A protein surface that mixes charged, aromatic and aliphatic groups poses a problem of compensation. A binder must displace water to cover it, and any polar group buried along the way needs a new partner. The target here was large ribosomal subunit protein uL18, at a site where strands and loops set arginines and aspartates among tyrosines, leucines and isoleucines. The binder was a helical miniprotein of 66 residues.

Target sequence: MARKGREQMRKIRHKRVRKGVAGTAERPRLCVYRSLRHIIVQAIDDDAGVTLAYASSLEEDVNGGGAVIGAKEIGKRIAERLKEKGITQVVFDRGGYRYAGRVAALANSAREGGLQF

Starting binder sequence: SLKRFIKETRADIRRYREILRRAEEKKGEREYDRFFKGGHVKMVRLMLKISEEELEEFEAALAAQQ

Every structure and every effect on binding described here was predicted by computer, not measured. Each variant was compared with the baseline, the best design up to that point, which at first was the starting binder.

## Variant 1: positions 12 and 57

The mutations D to G at position 12 and E to Q at position 57 were together neither favored nor disfavored by the calculation. Binder D12, in the first helix, had formed a salt bridge with target R34, whereas glycine made no lasting contact. In the third helix, the salt bridge from E57 to target R37 became a hydrogen bond from glutamine. Neither charge pair seemed essential, although small rearrangements elsewhere may have offset their loss. The baseline was retained.

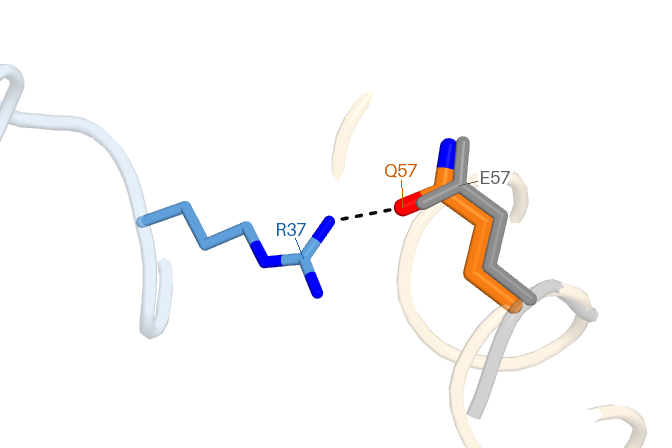
E to Q at position 57 beside target R37, with the old side chain in gray, the new one in orange and target residues in blue. These views use one predicted model apiece and draw its polar contacts as dashes; the discussion ignores those that don't recur across predictions.

## Variant 2: positions 16 and 47

The calculation disfavored Y to L at position 16 combined with M to Q at position 47. Binder Y16 had hydrogen-bonded to target Y97 and the backbone of target R34, while M47 had lain against target Y33, R34, S35 and I40. The variant could not be placed reliably on the target. Leucine lacks tyrosine's hydroxyl and glutamine is more polar than methionine, so either mutation could have been responsible. Both were discarded.

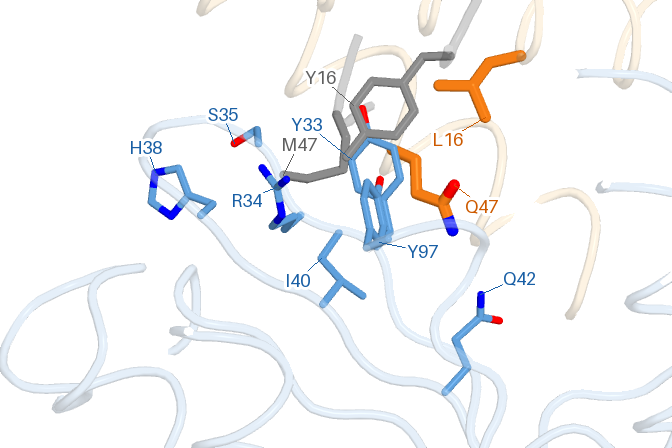
Y to L at position 16 and M to Q at position 47, with target residues including Y33, R34, I40 and Y97.

## Variant 3: positions 38 and 40

Next came G to L at position 38 and H to L at position 40, a pair that the calculation disfavored. Binder G38, in the loop before the third helix, had used its backbone to hydrogen-bond with target G49 and T51. Binder H40 had rested against target Y33 and hydrogen-bonded to it. No dependable binding geometry emerged for the variant. Glycine permits backbone angles and close approaches that leucine does not, which offered one explanation, but the effect of position 40 could not be separated. The baseline stood.

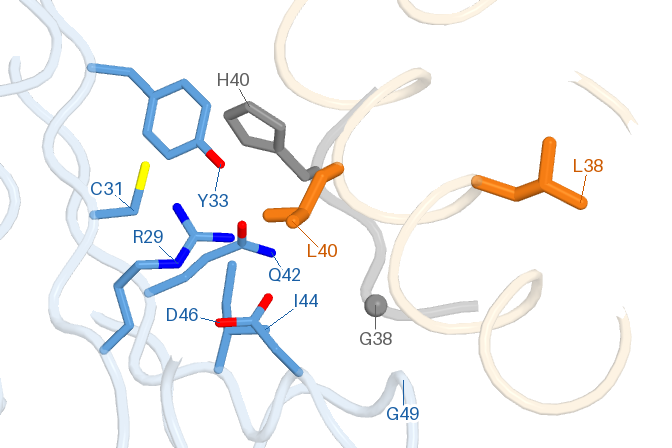
G to L at position 38 and H to L at position 40, overlaid on the earlier complex near target Y33, Q42 and G49.

## Variant 4: positions 5 and 47

A variant with F to K at position 5 and M to D at position 47 was strongly disfavored. Binder F5 had made a nonpolar contact with target L36, and M47 had covered the patch around target Y33 and I40. With both replaced by charged residues, the model found no trustworthy arrangement. Aspartate at 47 was the likelier cause, since a short carboxylate is costly to strip of water and cannot fill methionine's space, though lysine may have contributed. Neither was kept.

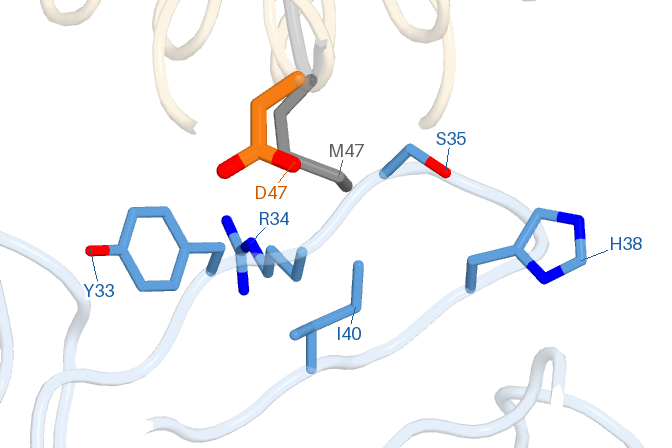
M to D at position 47, overlaid on the earlier complex with target Y33, R34, S35, H38 and I40.

## Variant 5: position 43

The single mutation M to T at position 43 was favored by the calculation. Methionine, in the binder's third helix, had touched target Y33, I40 and Q42. Threonine preserved these contacts and added a hydrogen bond to Q42. Its chemistry appeared to match this mixed patch, offering a methyl group for the nonpolar surface and a hydroxyl for the glutamine amide. Binder M47 also gained contact with target H38, while a few peripheral contacts lapsed. The design with T43 became the baseline.

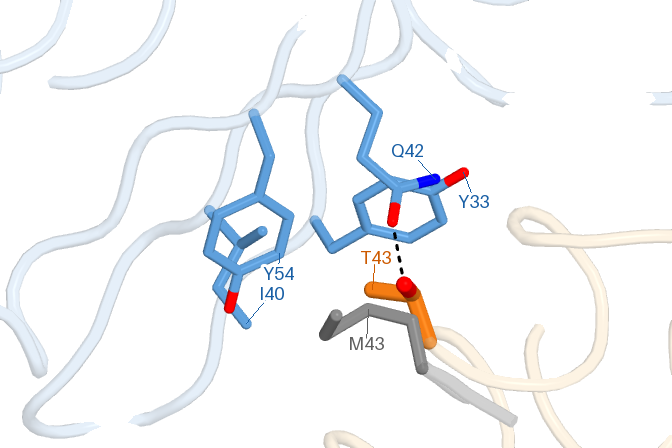
M to T at position 43, with target Y33, I40, Q42 and Y54.

## Variant 6: positions 32 and 43

Combining Y to H at position 32 with T to E at position 43 was heavily disfavored. Binder Y32, in the second helix, had held no persistent contact, and histidine only grazed target D47. Glutamate at 43 lost threonine's hydrogen bond and merely brushed target I40, Q42 and Y54. The binder shifted, and the salt bridge between its R34 and target D47 disappeared. A charge beside I40 was plausibly the main difficulty, although it was not tested alone. The baseline kept Y32 and T43.

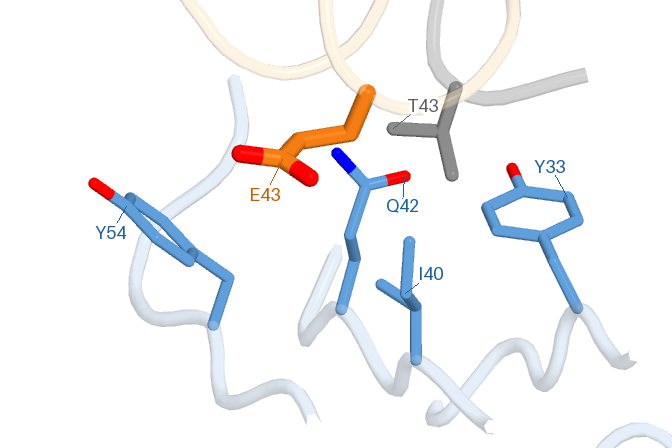
T to E at position 43, with target Y33, I40, Q42 and Y54.

## Variant 7: position 37

The calculation disfavored K to P at position 37. In the baseline this loop lysine had no stable partner, whereas proline settled against target I44 and G49. Elsewhere, binder F35 lost contact with target A22. Proline restricts the backbone, and next to G38 it may have strained the loop more than its new contacts could repay. Added contact did not by itself make a better design, and K37 stayed.

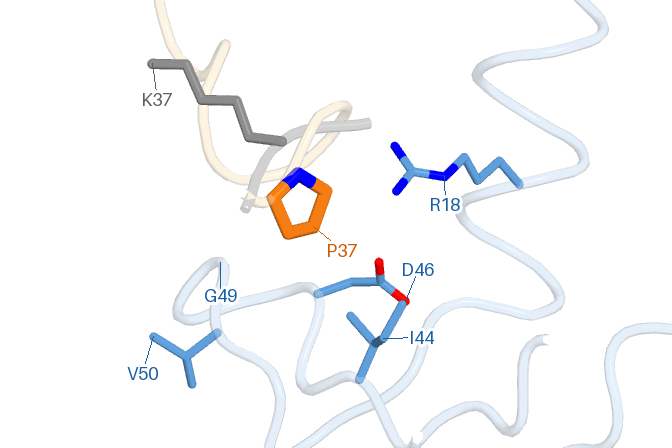
K to P at position 37, with target residues including I44, G49 and V50.

## Variant 8: positions 5 and 40

Together, F to N at position 5 and H to M at position 40 were favored. Asparagine still touched target L36, as phenylalanine had. Methionine gave up histidine's hydrogen bond to target Y33 but remained against the ring, and binder M47 gained contact with target I39. A flexible, nonpolar side chain may have fitted Y33 more comfortably, but the credit could not be divided between the mutations. Both N5 and M40 entered the baseline.

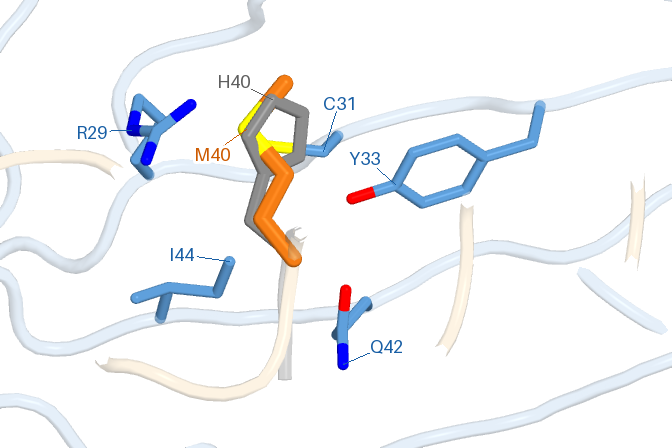
H to M at position 40, with target residues including Y33, Q42 and I44.

## Variant 9: positions 40 and 54

Pairing M to H at position 40 with E to M at position 54 was strongly disfavored by the calculation. Binder M40 had lain against target Y33. Binder E54 had hydrogen-bonded to target S35 and to the backbone of L36 and R37, a role that methionine cannot reproduce. The variant's position on the target became uncertain. Because earlier designs had docked with H40, suspicion fell mainly on the loss of the carboxylate, which is well suited to accepting hydrogen bonds from a loop's backbone amides. The baseline was unchanged.

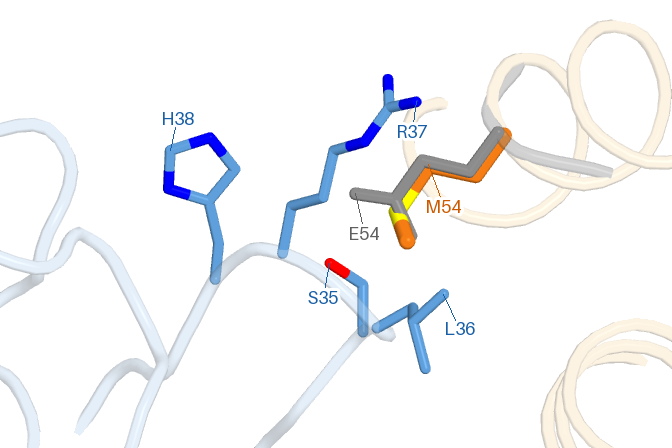
E to M at position 54, overlaid on the earlier complex with target S35, L36, R37 and H38.

## Variant 10: positions 12 and 18

The calculation favored D to L at position 12 together with E to R at position 18. Binder D12 had lain against target R34 and formed a salt bridge with it, while leucine leaned on target S35 instead. Position 18 of the binder had no sustained target contact before or after. Leucine may have improved the fit or stabilized the first helix, and arginine may have acted indirectly, but the contacts did not settle the matter. L12 and R18 were carried forward.

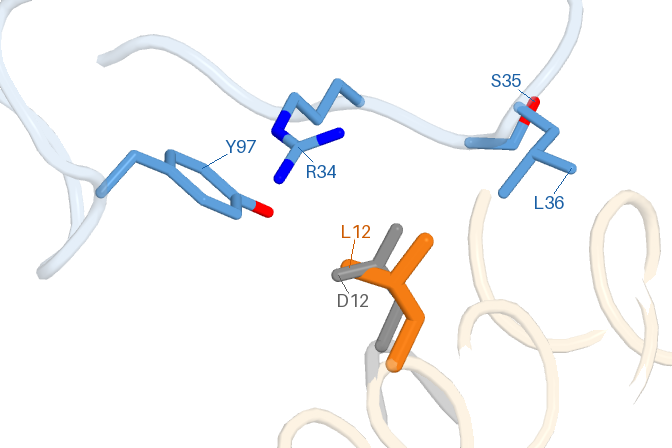
D to L at position 12, with target R34, S35, L36 and Y97.

## Variant 11: positions 12 and 43

The mutations L to G at position 12 and T to M at position 43 were jointly disfavored. Glycine lost leucine's contact with target S35. Methionine still touched target Y33 and I40 but lacked the hydrogen bond to Q42, and the backbone bond between binder G38 and the backbone of target T51 also lapsed. The result agreed with the preference for threonine in variant 5, while leaving glycine's share unclear. L12 and T43 remained.

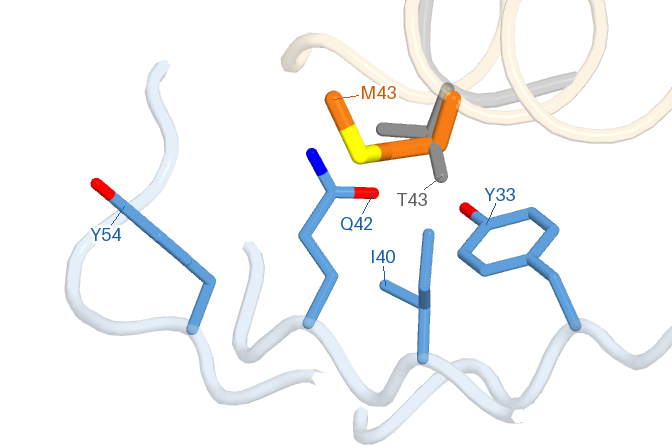
T to M at position 43, with target Y33, I40, Q42 and Y54.

## Variant 12: positions 9 and 38

With T to V at position 9 and G to Q at position 38, the design was sharply disfavored. Valine made fuller contact with target L36 than threonine had. Glutamine, however, kept none of glycine's hydrogen bonds to target G49 and T51. The neighboring second helix also loosened: binder R34 lost target D47, and binder F35 lost target A22 and R29. Read alongside variant 3, this suggested that a side chain at 38 kept the loop from seating. Both mutations were dropped.

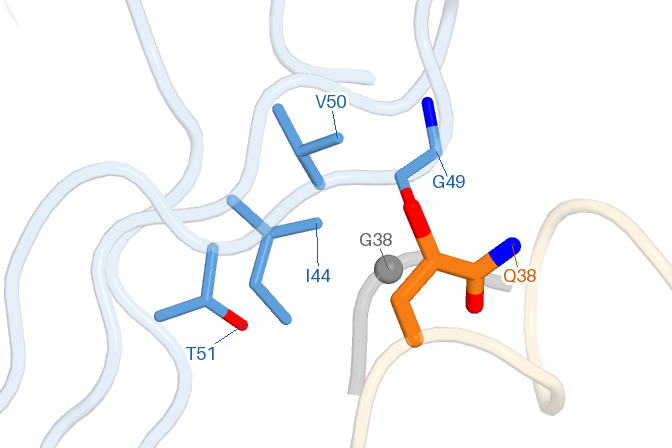
G to Q at position 38, with target I44, G49, V50 and T51.

## Variant 13: positions 8 and 47

The calculation strongly disfavored E to Q at position 8 with M to S at position 47. Glutamine maintained glutamate's contact with target L36. Binder M47 had spanned target Y33, R34, S35, H38, I39 and I40, whereas serine scarcely reached Y33 and I40. The vacated space was the probable cause. Glutamine, aspartate and serine at 47 had each appeared in a disfavored pair, consistent with a need for a long nonpolar side chain. The baseline was kept.

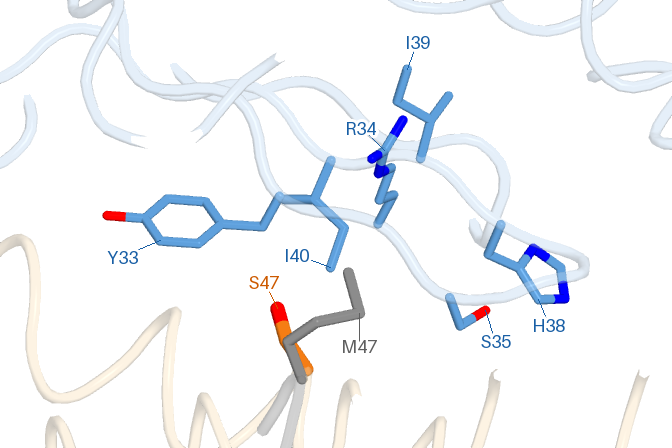
M to S at position 47, with target Y33, R34, S35, H38, I39 and I40.

## Variant 14: position 36

The calculation was indifferent to F to Y at position 36. Neither residue, at the end of the binder's second helix, made a lasting contact with the target, so the added hydroxyl apparently had nothing there to engage or disturb. F36 was retained.

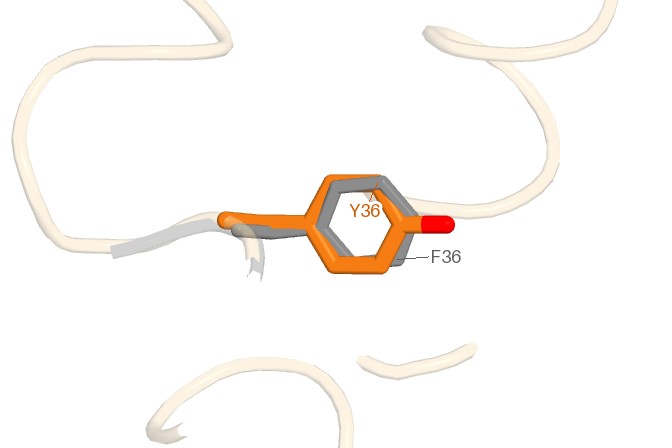
F to Y at position 36, with no target residue near enough to be shown.

## Variant 15: position 39

On its own, G to A at position 39 was disfavored. The loop glycine had lightly touched target Q42 and T51, and alanine extended that faint contact to G49. Binder Y32 gained contacts with target D46 and D47, but binder R34 lost its salt bridge to D47, and binder F35 lost target A22 and R29. Even a methyl group seemed enough to disturb the loop and the adjoining helix. G39 stayed.

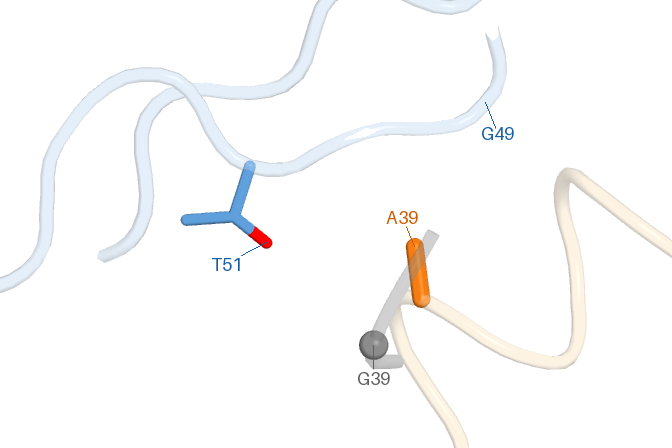
G to A at position 39, with the earlier binder overlaid on the new complex near target G49 and T51.

## Variant 16: positions 39 and 61

The calculation disfavored G to A at position 39 accompanied by A to E at position 61. Alanine at 39 skimmed target Q42 and T51, as glycine had, but binder G38 lost its bond to the backbone of T51. Binder A61 had been out of steady contact, and glutamate approached target R37 only marginally, without a salt bridge. The mutation at 39 was probably sufficient to explain the outcome, and neither was adopted.

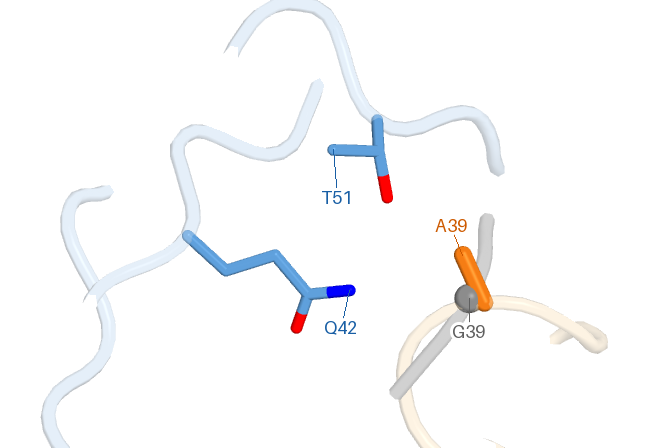
G to A at position 39, with target Q42 and T51.

## What the target asked of a binder

The best design was variant 10, which carried N5, L12, R18, M40 and T43. It was strongly favored over the starting binder, and its interface was predicted with confidence.

Final binder sequence: SLKRNIKETRALIRRYRRILRRAEEKKGEREYDRFFKGGMVKTVRLMLKISEEELEEFEAALAAQQ

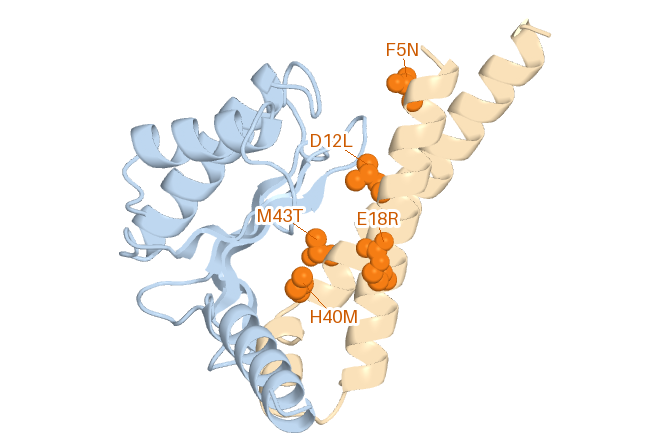
The final complex, with the target in pale blue, the binder in pale orange and side chains that differ from the start as orange spheres.

The predictions favored a third helix that covered target Y33 and I40, with a long nonpolar methionine at 47, a compact threonine at 43 bonding to target Q42 and, less certainly, methionine at 40. Further along, they favored glutamate at 54 to engage the target loop from S35 to R37. Glycines at 38 and 39 appeared to let the binder's loop meet target G49 and T51 backbone to backbone. Binder Y16, bonded to target R34 and Y97, and binder R34, paired with target D47, supported this core in the model, although neither was tested alone.

The calculations weighed against side chains at 38 or 39, proline at 37, polar replacements at 47, a negative charge at 43 and a nonpolar residue at 54, though several of these judgments rested on paired mutations. The salt bridges from binder positions 12 and 57 appeared dispensable. Predicted binding seemed to depend more on a well-filled central patch and satisfied backbone groups than on additional charge pairs.